# An antibody Fv against a DUF4404 family protein

The antibody covered two helical stretches and an adjoining acidic loop on its target, a DUF4404 family protein from a Planctomycetaceae bacterium. All structures and binding outcomes described here came from computation, not experiment.

Target sequence: MDTNELNDTLASLHEELTHGQELDEESRERLRVLLDDIRVALDGDPAERESPSSKDGSLGDRLQSAVVEFEAAHPHTSQLIGRIADGLSNMGI

Starting Fv: VH: EVQLVQSGPEVKKPGASIKVSCRASGYNFFISSITWVRQAPGQGLEWMGWIDTFDGETNSAQKFQGRVTMTTDTSTSTAYMEVRSLRSDDTAVYYCARAILRGGRIIGIAYWGQGTLVTVSS VL: DIVMTQSPLSLPVTLGQPASISCRSSRGLLDSDGYTTLNWFQQRPGQSPRRLIHNVSNRGSGVPDRFSGSGSRTDFTLKISRVEAEDVGVYYCMQGHSSPATFGQGTKVEIK

In silico complex, binder last:
């Protein structure tokens, strides 16, 4: 996944967050937090690769959980999350 | 290598406006954020605001709300800050810096531009 | 606004000796997700600020390990284990916990 594909995928996910009328507020907030964590991980600062103590597990685990959670009701959102998870895994994140 | 290159120094009269540019390179500008900090001569650092380059959201210190506008141009990886209605106490070096935001909070400021001296004198 | 108070404001040091700078915030800086948004910057004479420390104790990339940060809640410390000539400058703490982000007054470190 090159930088343009990554940016396009993140923009699409943000569009689902902002203008996705189907998302309930809890799902919207979870996605917002996830998007923040993805961006922190991609920022390239080694000290910022992982969130401080989190009950939700590693970023990779949280992305996979989100793929499953969104798959039935929001398949497009689930697909975008899956593409990001694959891209991050290929970067060693 | 990460770089933030700012526009050159300016001299302005009170009441004028200034627009400082900050061109970023060496990192993914789209997913990151820019904060602006100023330093009056001989003084400490003063935070002005940030712009989230990803979605265009901004936040600024209350003292600057109404006369500071922050924008970005992703196609040129450039951030801008405009200060209107300049006063003599706006004389300062203005810095852009790469900010790391989480939940609207600044968790870090990584790389700083070289600074832009703006002198406001009558 | 969260007030950040540094001490001392002027710190003359001897080359090769340790130095310590205190920073106190008027409110706790711990976020609900476990992050403490306390940062340290160095500004050498005539230069832009440079990141030293974030999240209380995490050194930025390229920062020598003679710099260390510690503290919790409202009381934080930056230490230089052995001062070198290149460490001359002004050091700032900053909180990013709540808007507006605020800096300490700065601590001027100089060789005596």
């Amino acid at each position: 996944m090159d930088t343009n594909e990554l940016n396009d995928t993140l923009a699409s996910l943000h569009e689902e967050l902002t203008h996705g009328q189907e998302l309930d507020e809890e799902s919207r907030e979870r996605l917002r937090v996830l998007l923040d964590d993805i961006r922190v991980a991609l920022d390239g600062d080694p000290a910022e690769r992982e969130s401080p103590s989190s009950k939700d597990g590693s970023l990779g685990d949280r992305l996979q959980s989100a793929v499953v959670e969104f798959e039935a009701a929001h398949p497009h959102t689930s697909q975008l999350i899956g593409r990001i998870a694959d891209g991050l895994s290929n970067m060693g994140i | 290598e990460v770089q933030l290159v700012q526009s050159g120094p300016e001299v302005k009269k009170p009441g004028a406006s200034i627009k400082v540019s900050c061109r970023a390179s060496g990192y993914n500008f789209f997913i990151s954020s820019i904060t602006w900090v100023r330093q009056a001569p001989g003084q400490g650092l003063e935070w002005m605001g940030w712009i989230d380059t990803f979605d265009g959201e901004t936040n600024s210190a209350q003292k600057f709300q109404g006369r500071v506008t922050m924008t970005t141009d992703t196609s040129t990886s450039t951030a801008y800050m405009e200060v209107r209605s300049l006063r003599s106490d706006d004389t300062a070096v203005y810095y852009c810096a790469r900010a790391i935001l989480r939940g609207g909070r600044i968790i870090g400021i990584a790389y700083w531009g070289q600074g832009t001296l703006v002198t406001v004198s009558s | 606004d969260i007030v950040m108070t540094q001490s001392p404001l002027s710190l003359p040091v001897t080359l090769g000796q340790p130095a310590s700078i205190s920073c106190r915030s008027s409110r706790g800086l711990l976020d609900s997700d476990g992050y403490t948004t306390l940062n340290w910057f160095q500004q050498r004479p005539g230069q832009s600020p440079r990141r030293l420390i974030h999240n209380v104790s995490n050194r930025g990339s390229g920062v020598p390990d003679r710099f260390s940060g510690s503290g919790s809640r409202t009381d934080f410390t930056l230490k230089i284990s052995r001062v070198e000539a290149e460490d001359v400058g002004v050091y700032y703490c900053m909180q990013g916990h709540s808007s507006p982000a605020t800096f300490g007054q700065g601590t001027k470190v100089e060789i005596k």

Numbering is sequential along each chain. Initially, heavy-chain CDR-H1 and CDR-H2 lay against target residues including Asn7, His14 and Arg39, while CDR-H3 covered target Asp36, Asp37, Val40 and Asp43. The light chain met the target's loop. Each variant was compared with the parent sequence, the best design up to that point.

## 1. Heavy-chain p.Phe30His and p.Ser33Gly

The predicted change in binding for this pair was a large decrease. In CDR-H1, Phe30 had rested against target Asn7 and Ala11, while Ser33 only grazed target Arg39. The variant could not be placed reliably on the target, so contacts offered no explanation.

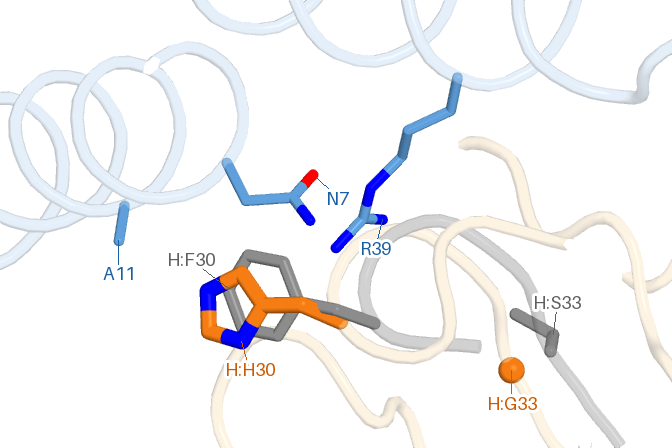
Heavy-chain p.Phe30His and p.Ser33Gly with target Asn7, Ala11 and Arg39, showing old side chains in gray, new ones in orange and target residues in blue. Only one of the repeated predictions is pictured each time, with dashes for its possible hydrogen bonds; the text goes by what most predictions agree on, which may be fewer bonds.

## 2. Heavy-chain p.Phe30Trp and p.Asp55Glu

For this variant, predicted binding was much lower. Both mutations enlarged residues lying against the target's first helix, where CDR-H2 Asp55 had touched target His14. Crowding was conceivable, but no dependable structure emerged to show it.

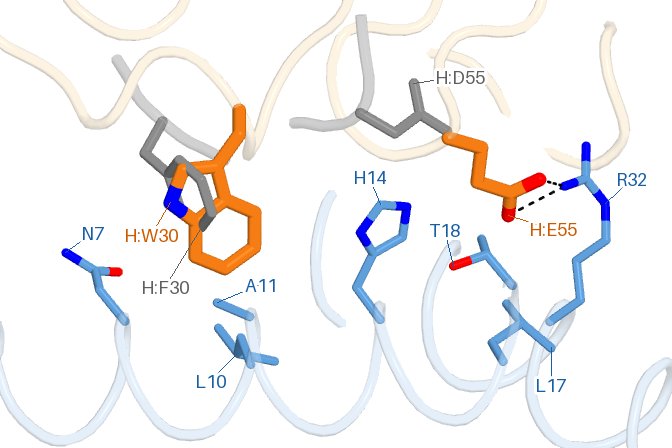
Heavy-chain p.Phe30Trp and p.Asp55Glu with target residues including Asn7, Ala11 and His14.

## 3. Heavy-chain p.Phe30His with light-chain p.Asn58Asp and p.His97Glu

On this prediction, the three mutations would make binding weaker. Heavy-chain His30 kept the contact with target Asn7 but not Ala11, and neither new light-chain carboxylate engaged the target steadily. Heavy-chain Phe54 also lost target Leu35, and light-chain Tyr35 lost target Pro52. Thinner packing, or extra negative charge facing an acidic protein, may have been responsible.

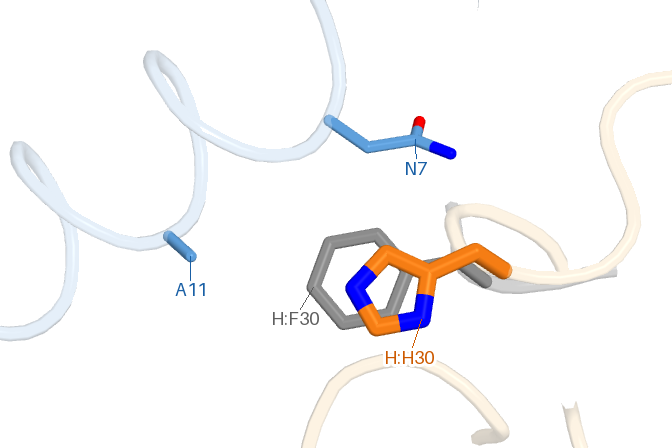
Heavy-chain p.Phe30His with target Asn7 and Ala11.

## 4. Heavy-chain p.Phe30Met and p.Arg102Thr

The computed effect on binding was a steep drop. Methionine replaced the ring beside target Asn7 and Ala11. In CDR-H3, Arg102 had formed a salt bridge with target Asp37 and lain against target Val40, and short, neutral threonine could not supply that charge pairing. Without a trustworthy model of the complex, the cause remained uncertain.

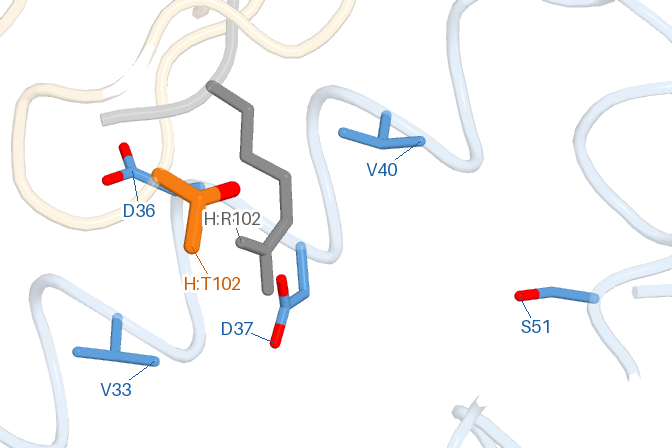
Heavy-chain p.Arg102Thr with target residues including Asp36, Asp37 and Val40.

## 5. Heavy-chain p.Phe30His, p.Thr53Ala and p.Ile100Arg

For this combination, modelled binding was higher. In CDR-H3, Ile100 had simply packed against target Val40 and Asp43. Arg100 hydrogen-bonded to the backbone of both and lay along target Asp43 and Gly44, although heavy-chain Arg98 lost its packing against that aspartate. Heavy-chain His30 touched target Asn7, and position 53 had no lasting contact before or after.

Arginine plausibly suited this site because carbonyls near the end of a helix often lack hydrogen-bond donors, though its contribution was not isolated. This variant became the parent sequence.

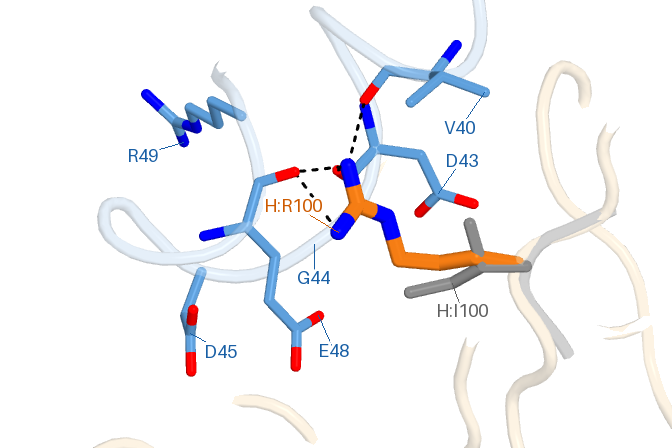
Heavy-chain p.Ile100Arg with target residues including Val40, Asp43 and Gly44.

## 6. Heavy-chain p.Arg98Asn and p.Arg100Thr

On this prediction, the pair would leave binding about the same. Asn98 gave up the salt bridge to target Asp43. Thr100 lost the arginine's backbone bonds but hydrogen-bonded to that aspartate and packed against target Val40. Light-chain Tyr35 and His54 gained contacts with target Ser51 and Ala47, respectively, perhaps compensating. Neither arginine appeared indispensable, but the parent sequence was retained.

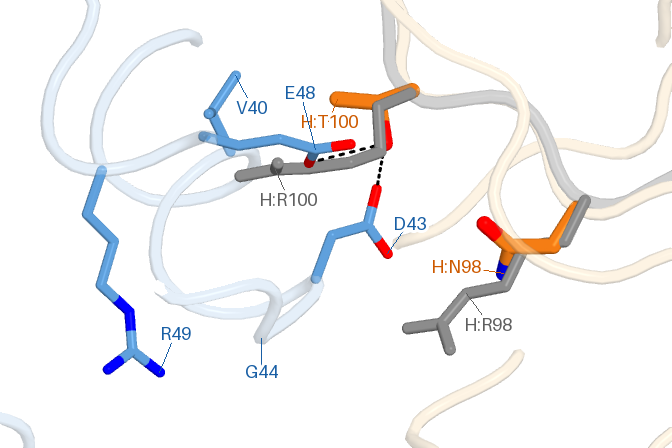
Heavy-chain p.Arg98Asn and p.Arg100Thr with target residues including Val40, Asp43 and Gly44.

## 7. Heavy-chain p.Ser33Gly and p.Arg98His

The predicted change in binding was an increase. His98 replaced the salt bridge to target Asp43 with a hydrogen bond and packing, while Gly33 gave up a marginal contact with target Arg39. Heavy-chain Tyr27 reached target Gly44 and heavy-chain Tyr111 bonded to the backbone of target Asp45, although heavy-chain Arg100 lost its bond to target Val40.

The compact histidine may have let the target's loop settle closer. Both mutations were carried forward, including p.Ser33Gly, which had fared poorly in different company in variant 1.

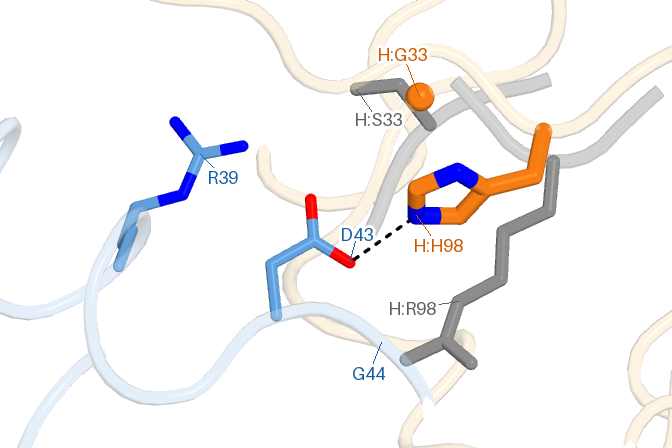
Heavy-chain p.Ser33Gly and p.Arg98His with target Arg39, Asp43 and Gly44.

## 8. Heavy-chain p.Phe54Tyr, p.His98Phe and p.Gly103Arg

For these mutations, computed binding was far lower. In CDR-H2, Phe54 had nestled among target Leu10, Ala11, His14, Leu35 and Arg39, a largely nonpolar site that might resist a hydroxyl. Phe98 could not hydrogen-bond to target Asp43, and Arg103 added bulk where glycine had skimmed target Asp36. No reliable arrangement was found to distinguish these possibilities.

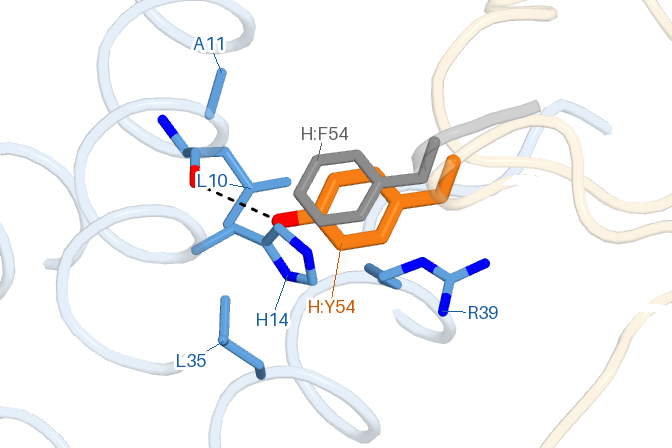
Heavy-chain p.Phe54Tyr with target Leu10, Ala11, His14, Leu35 and Arg39.

## 9. Heavy-chain p.Ser32Asp, p.Asp52Met and p.Ile107Val

On this prediction, the trio would make binding much weaker. Ser32 had hydrogen-bonded to target Asp43, Asp52 had paired with target Arg39, and Ile107 had touched target Val40. The mutations introduced a like charge, removed a complementary one and shortened a hydrophobic side chain. Any could have mattered, but the variant's placement was too uncertain to tell.

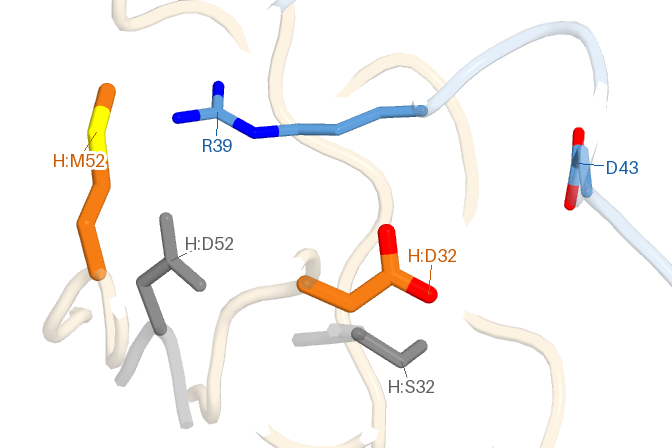
Heavy-chain p.Ser32Asp and p.Asp52Met with target Arg39 and Asp43.

## 10. Heavy-chain p.Tyr27Leu, p.Ser32Pro and p.Tyr111Arg

The modelled effect on binding was a large loss. All three original residues had met the target's loop: Tyr27 at Gly44, Ser32 at Asp43, and Tyr111 at Asp45 and Glu48. Proline lacks serine's hydroxyl and could have distorted CDR-H1, though no credible complex was available to check this.

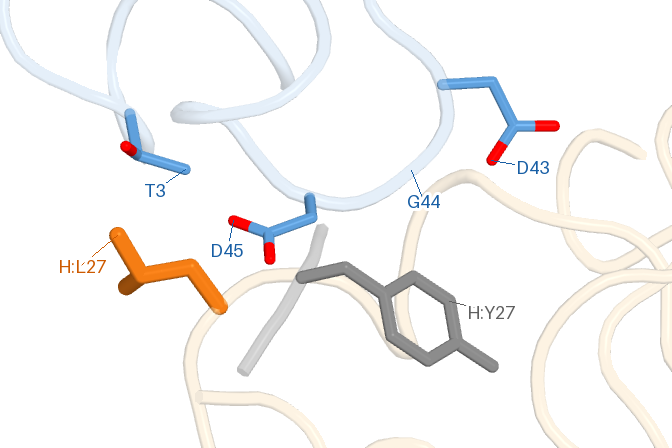
Heavy-chain p.Tyr27Leu, with the variant overlaid on the parent sequence's pose, beside target Thr3, Asp43, Gly44 and Asp45.

## 11. Heavy-chain p.Ser32Ile and light-chain p.Ser61Lys

For this pair, predicted binding was lower. Heavy-chain Ile32 touched target Asp43 without the serine's hydrogen bond, and light-chain Lys61 lost the CDR-L2 contact with target Glu48. The antibody shifted. Heavy-chain Arg100 exchanged its backbone bond to target Asp43 for salt bridges with that residue and target Glu48, while heavy-chain Tyr27 and Arg102 lost packing. The new charge pairs apparently did not make up for the disturbed fit.

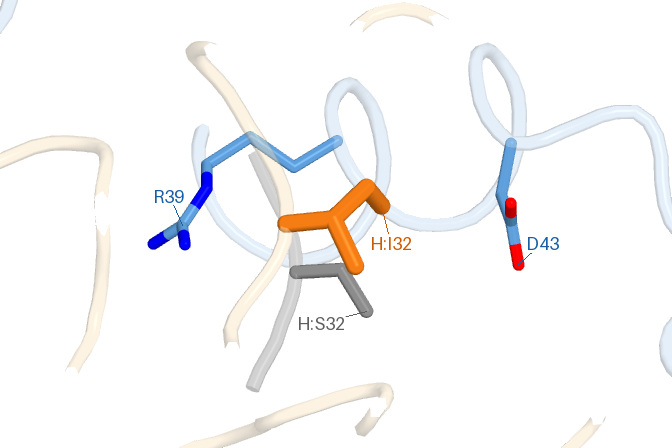
Heavy-chain p.Ser32Ile with target Arg39 and Asp43.

## 12. Heavy-chain p.Tyr111Trp and light-chain p.Asn58Asp

On this prediction, the two mutations would make binding stronger. In CDR-H3, Tyr111 had hydrogen-bonded to target Glu48 and the backbone of target Asp45, whereas Trp111 lay against target Gly44 and Asp45. Heavy-chain Tyr27 lost target Gly44, and heavy-chain Arg100 regained its backbone bond to target Val40.

A broad indole can cover the backbone exposed at a glycine. This was the likelier source of the gain, since light-chain position 58 made no steady contact, but the mutations were not tested separately. Both entered the parent sequence.

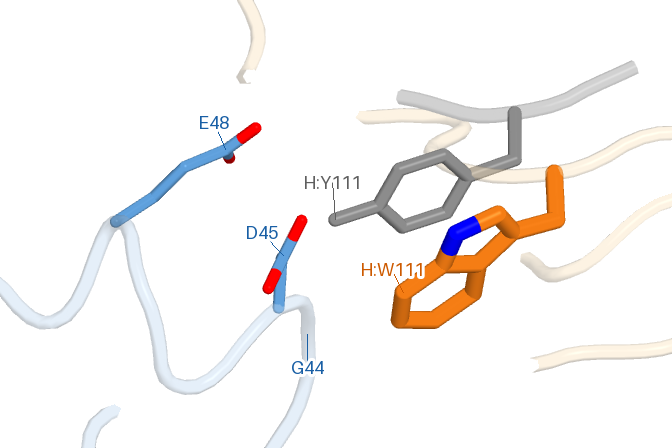
Heavy-chain p.Tyr111Trp with target Gly44, Asp45 and Glu48.

## 13. Heavy-chain p.His30Gly and p.Ser32Lys

The predicted change in binding was a sharp decrease. Gly30 surrendered the histidine's hydrogen bond and packing with target Asn7. Lys32 formed a salt bridge with target Asp43 and bonded to the backbone of target Arg39 and Leu42. However, heavy-chain Arg100 traded both backbone bonds for its own bridge to that aspartate, and heavy-chain Arg102 left target Val40. The long lysine may have disturbed the seating of CDR-H3.

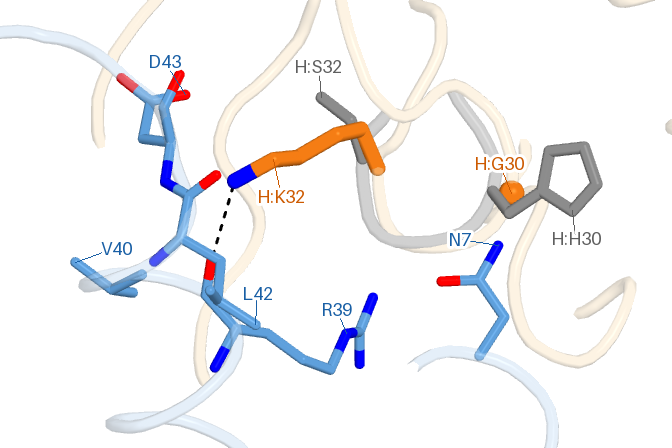
Heavy-chain p.His30Gly and p.Ser32Lys with target Asn7, Arg39, Val40, Leu42 and Asp43.

## 14. Heavy-chain p.Ser32Arg and light-chain p.Gly60Glu

For this variant, modelled binding was much lower. Heavy-chain Arg32 replaced the serine's hydrogen bond with a salt bridge to target Asp43 and a backbone bond to target Leu42. Light-chain Gly60 had brushed target Glu48, whereas Glu60 brought a like charge near target Asp45. The antibody moved, and heavy-chain Arg100 again swapped its backbone bonds for a salt bridge. Both crowding and repulsion were plausible causes.

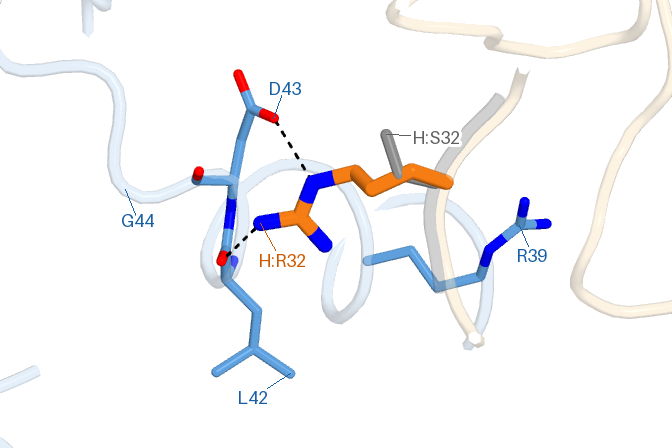
Heavy-chain p.Ser32Arg with target Arg39, Leu42, Asp43 and Gly44.

## 15. Heavy-chain p.Asp55Asn, p.Arg100Met and p.Arg102Gly

On this prediction, these mutations would make binding far weaker. Asn55 held only faint contact with target His14. Met100 touched target Asp43 but lost the backbone bonds, while Gly102 abandoned the salt bridge to target Asp37 and most packing against target Asp36 and Val40. Stripping these interactions from CDR-H3 probably explained much of the loss.

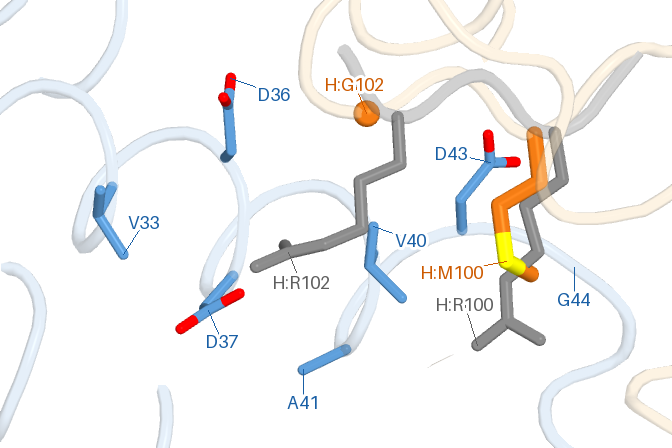
Heavy-chain p.Arg100Met and p.Arg102Gly with target residues including Asp36, Asp37, Val40 and Asp43.

## The resulting antibody

Variant 12 was best overall, with a confidently modelled interface and predicted binding far above that of the starting Fv. It carried heavy-chain p.Phe30His, p.Ser33Gly, p.Thr53Ala, p.Arg98His, p.Ile100Arg and p.Tyr111Trp, plus light-chain p.Asn58Asp.

Final Fv: VH: EVQLVQSGPEVKKPGASIKVSCRASGYNFHISGITWVRQAPGQGLEWMGWIDAFDGETNSAQKFQGRVTMTTDTSTSTAYMEVRSLRSDDTAVYYCAHARLRGGRIIGIAWWGQGTLVTVSS VL: DIVMTQSPLSLPVTLGQPASISCRSSRGLLDSDGYTTLNWFQQRPGQSPRRLIHNVSDRGSGVPDRFSGSGSRTDFTLKISRVEAEDVGVYYCMQGHSSPATFGQGTKVEIK

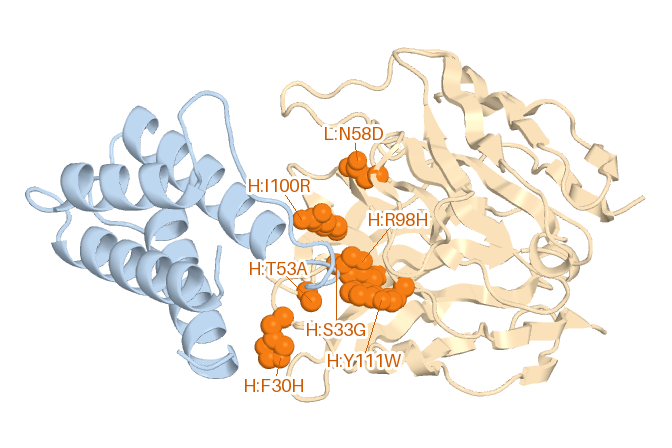
The final complex, with the target in pale blue, the antibody in pale orange and side chains that differ from the start as orange spheres.

## What the predictions favored

Along the target's helices, the predictions favored a nonpolar ring, heavy-chain Phe54, between target Leu10, His14 and Leu35. Complementary charges accompanied it: heavy-chain Asp52 opposite target Arg39, and heavy-chain Arg102 opposite target Asp37. Heavy-chain Asn28 and His30 supplied polar partners for target Asn7.

Around target Val40 and Asp43, they favored hydrogen bonding from a small heavy-chain Ser32, a compact His98 and a long Arg100, although asparagine and threonine together had matched arginines at 98 and 100. A broad aromatic, heavy-chain Trp111, suited target Gly44 and Asp45.

Every variant replacing heavy-chain Ser32 or Arg102 lost predicted binding, though always alongside other mutations. The predictions therefore argued against bulk at heavy-chain position 32, loss of the charge at 102, and acidic side chains close to the target's acidic loop. Extra salt bridges to target Asp43 brought no predicted gain when backbone hydrogen bonds and packing were lost with them.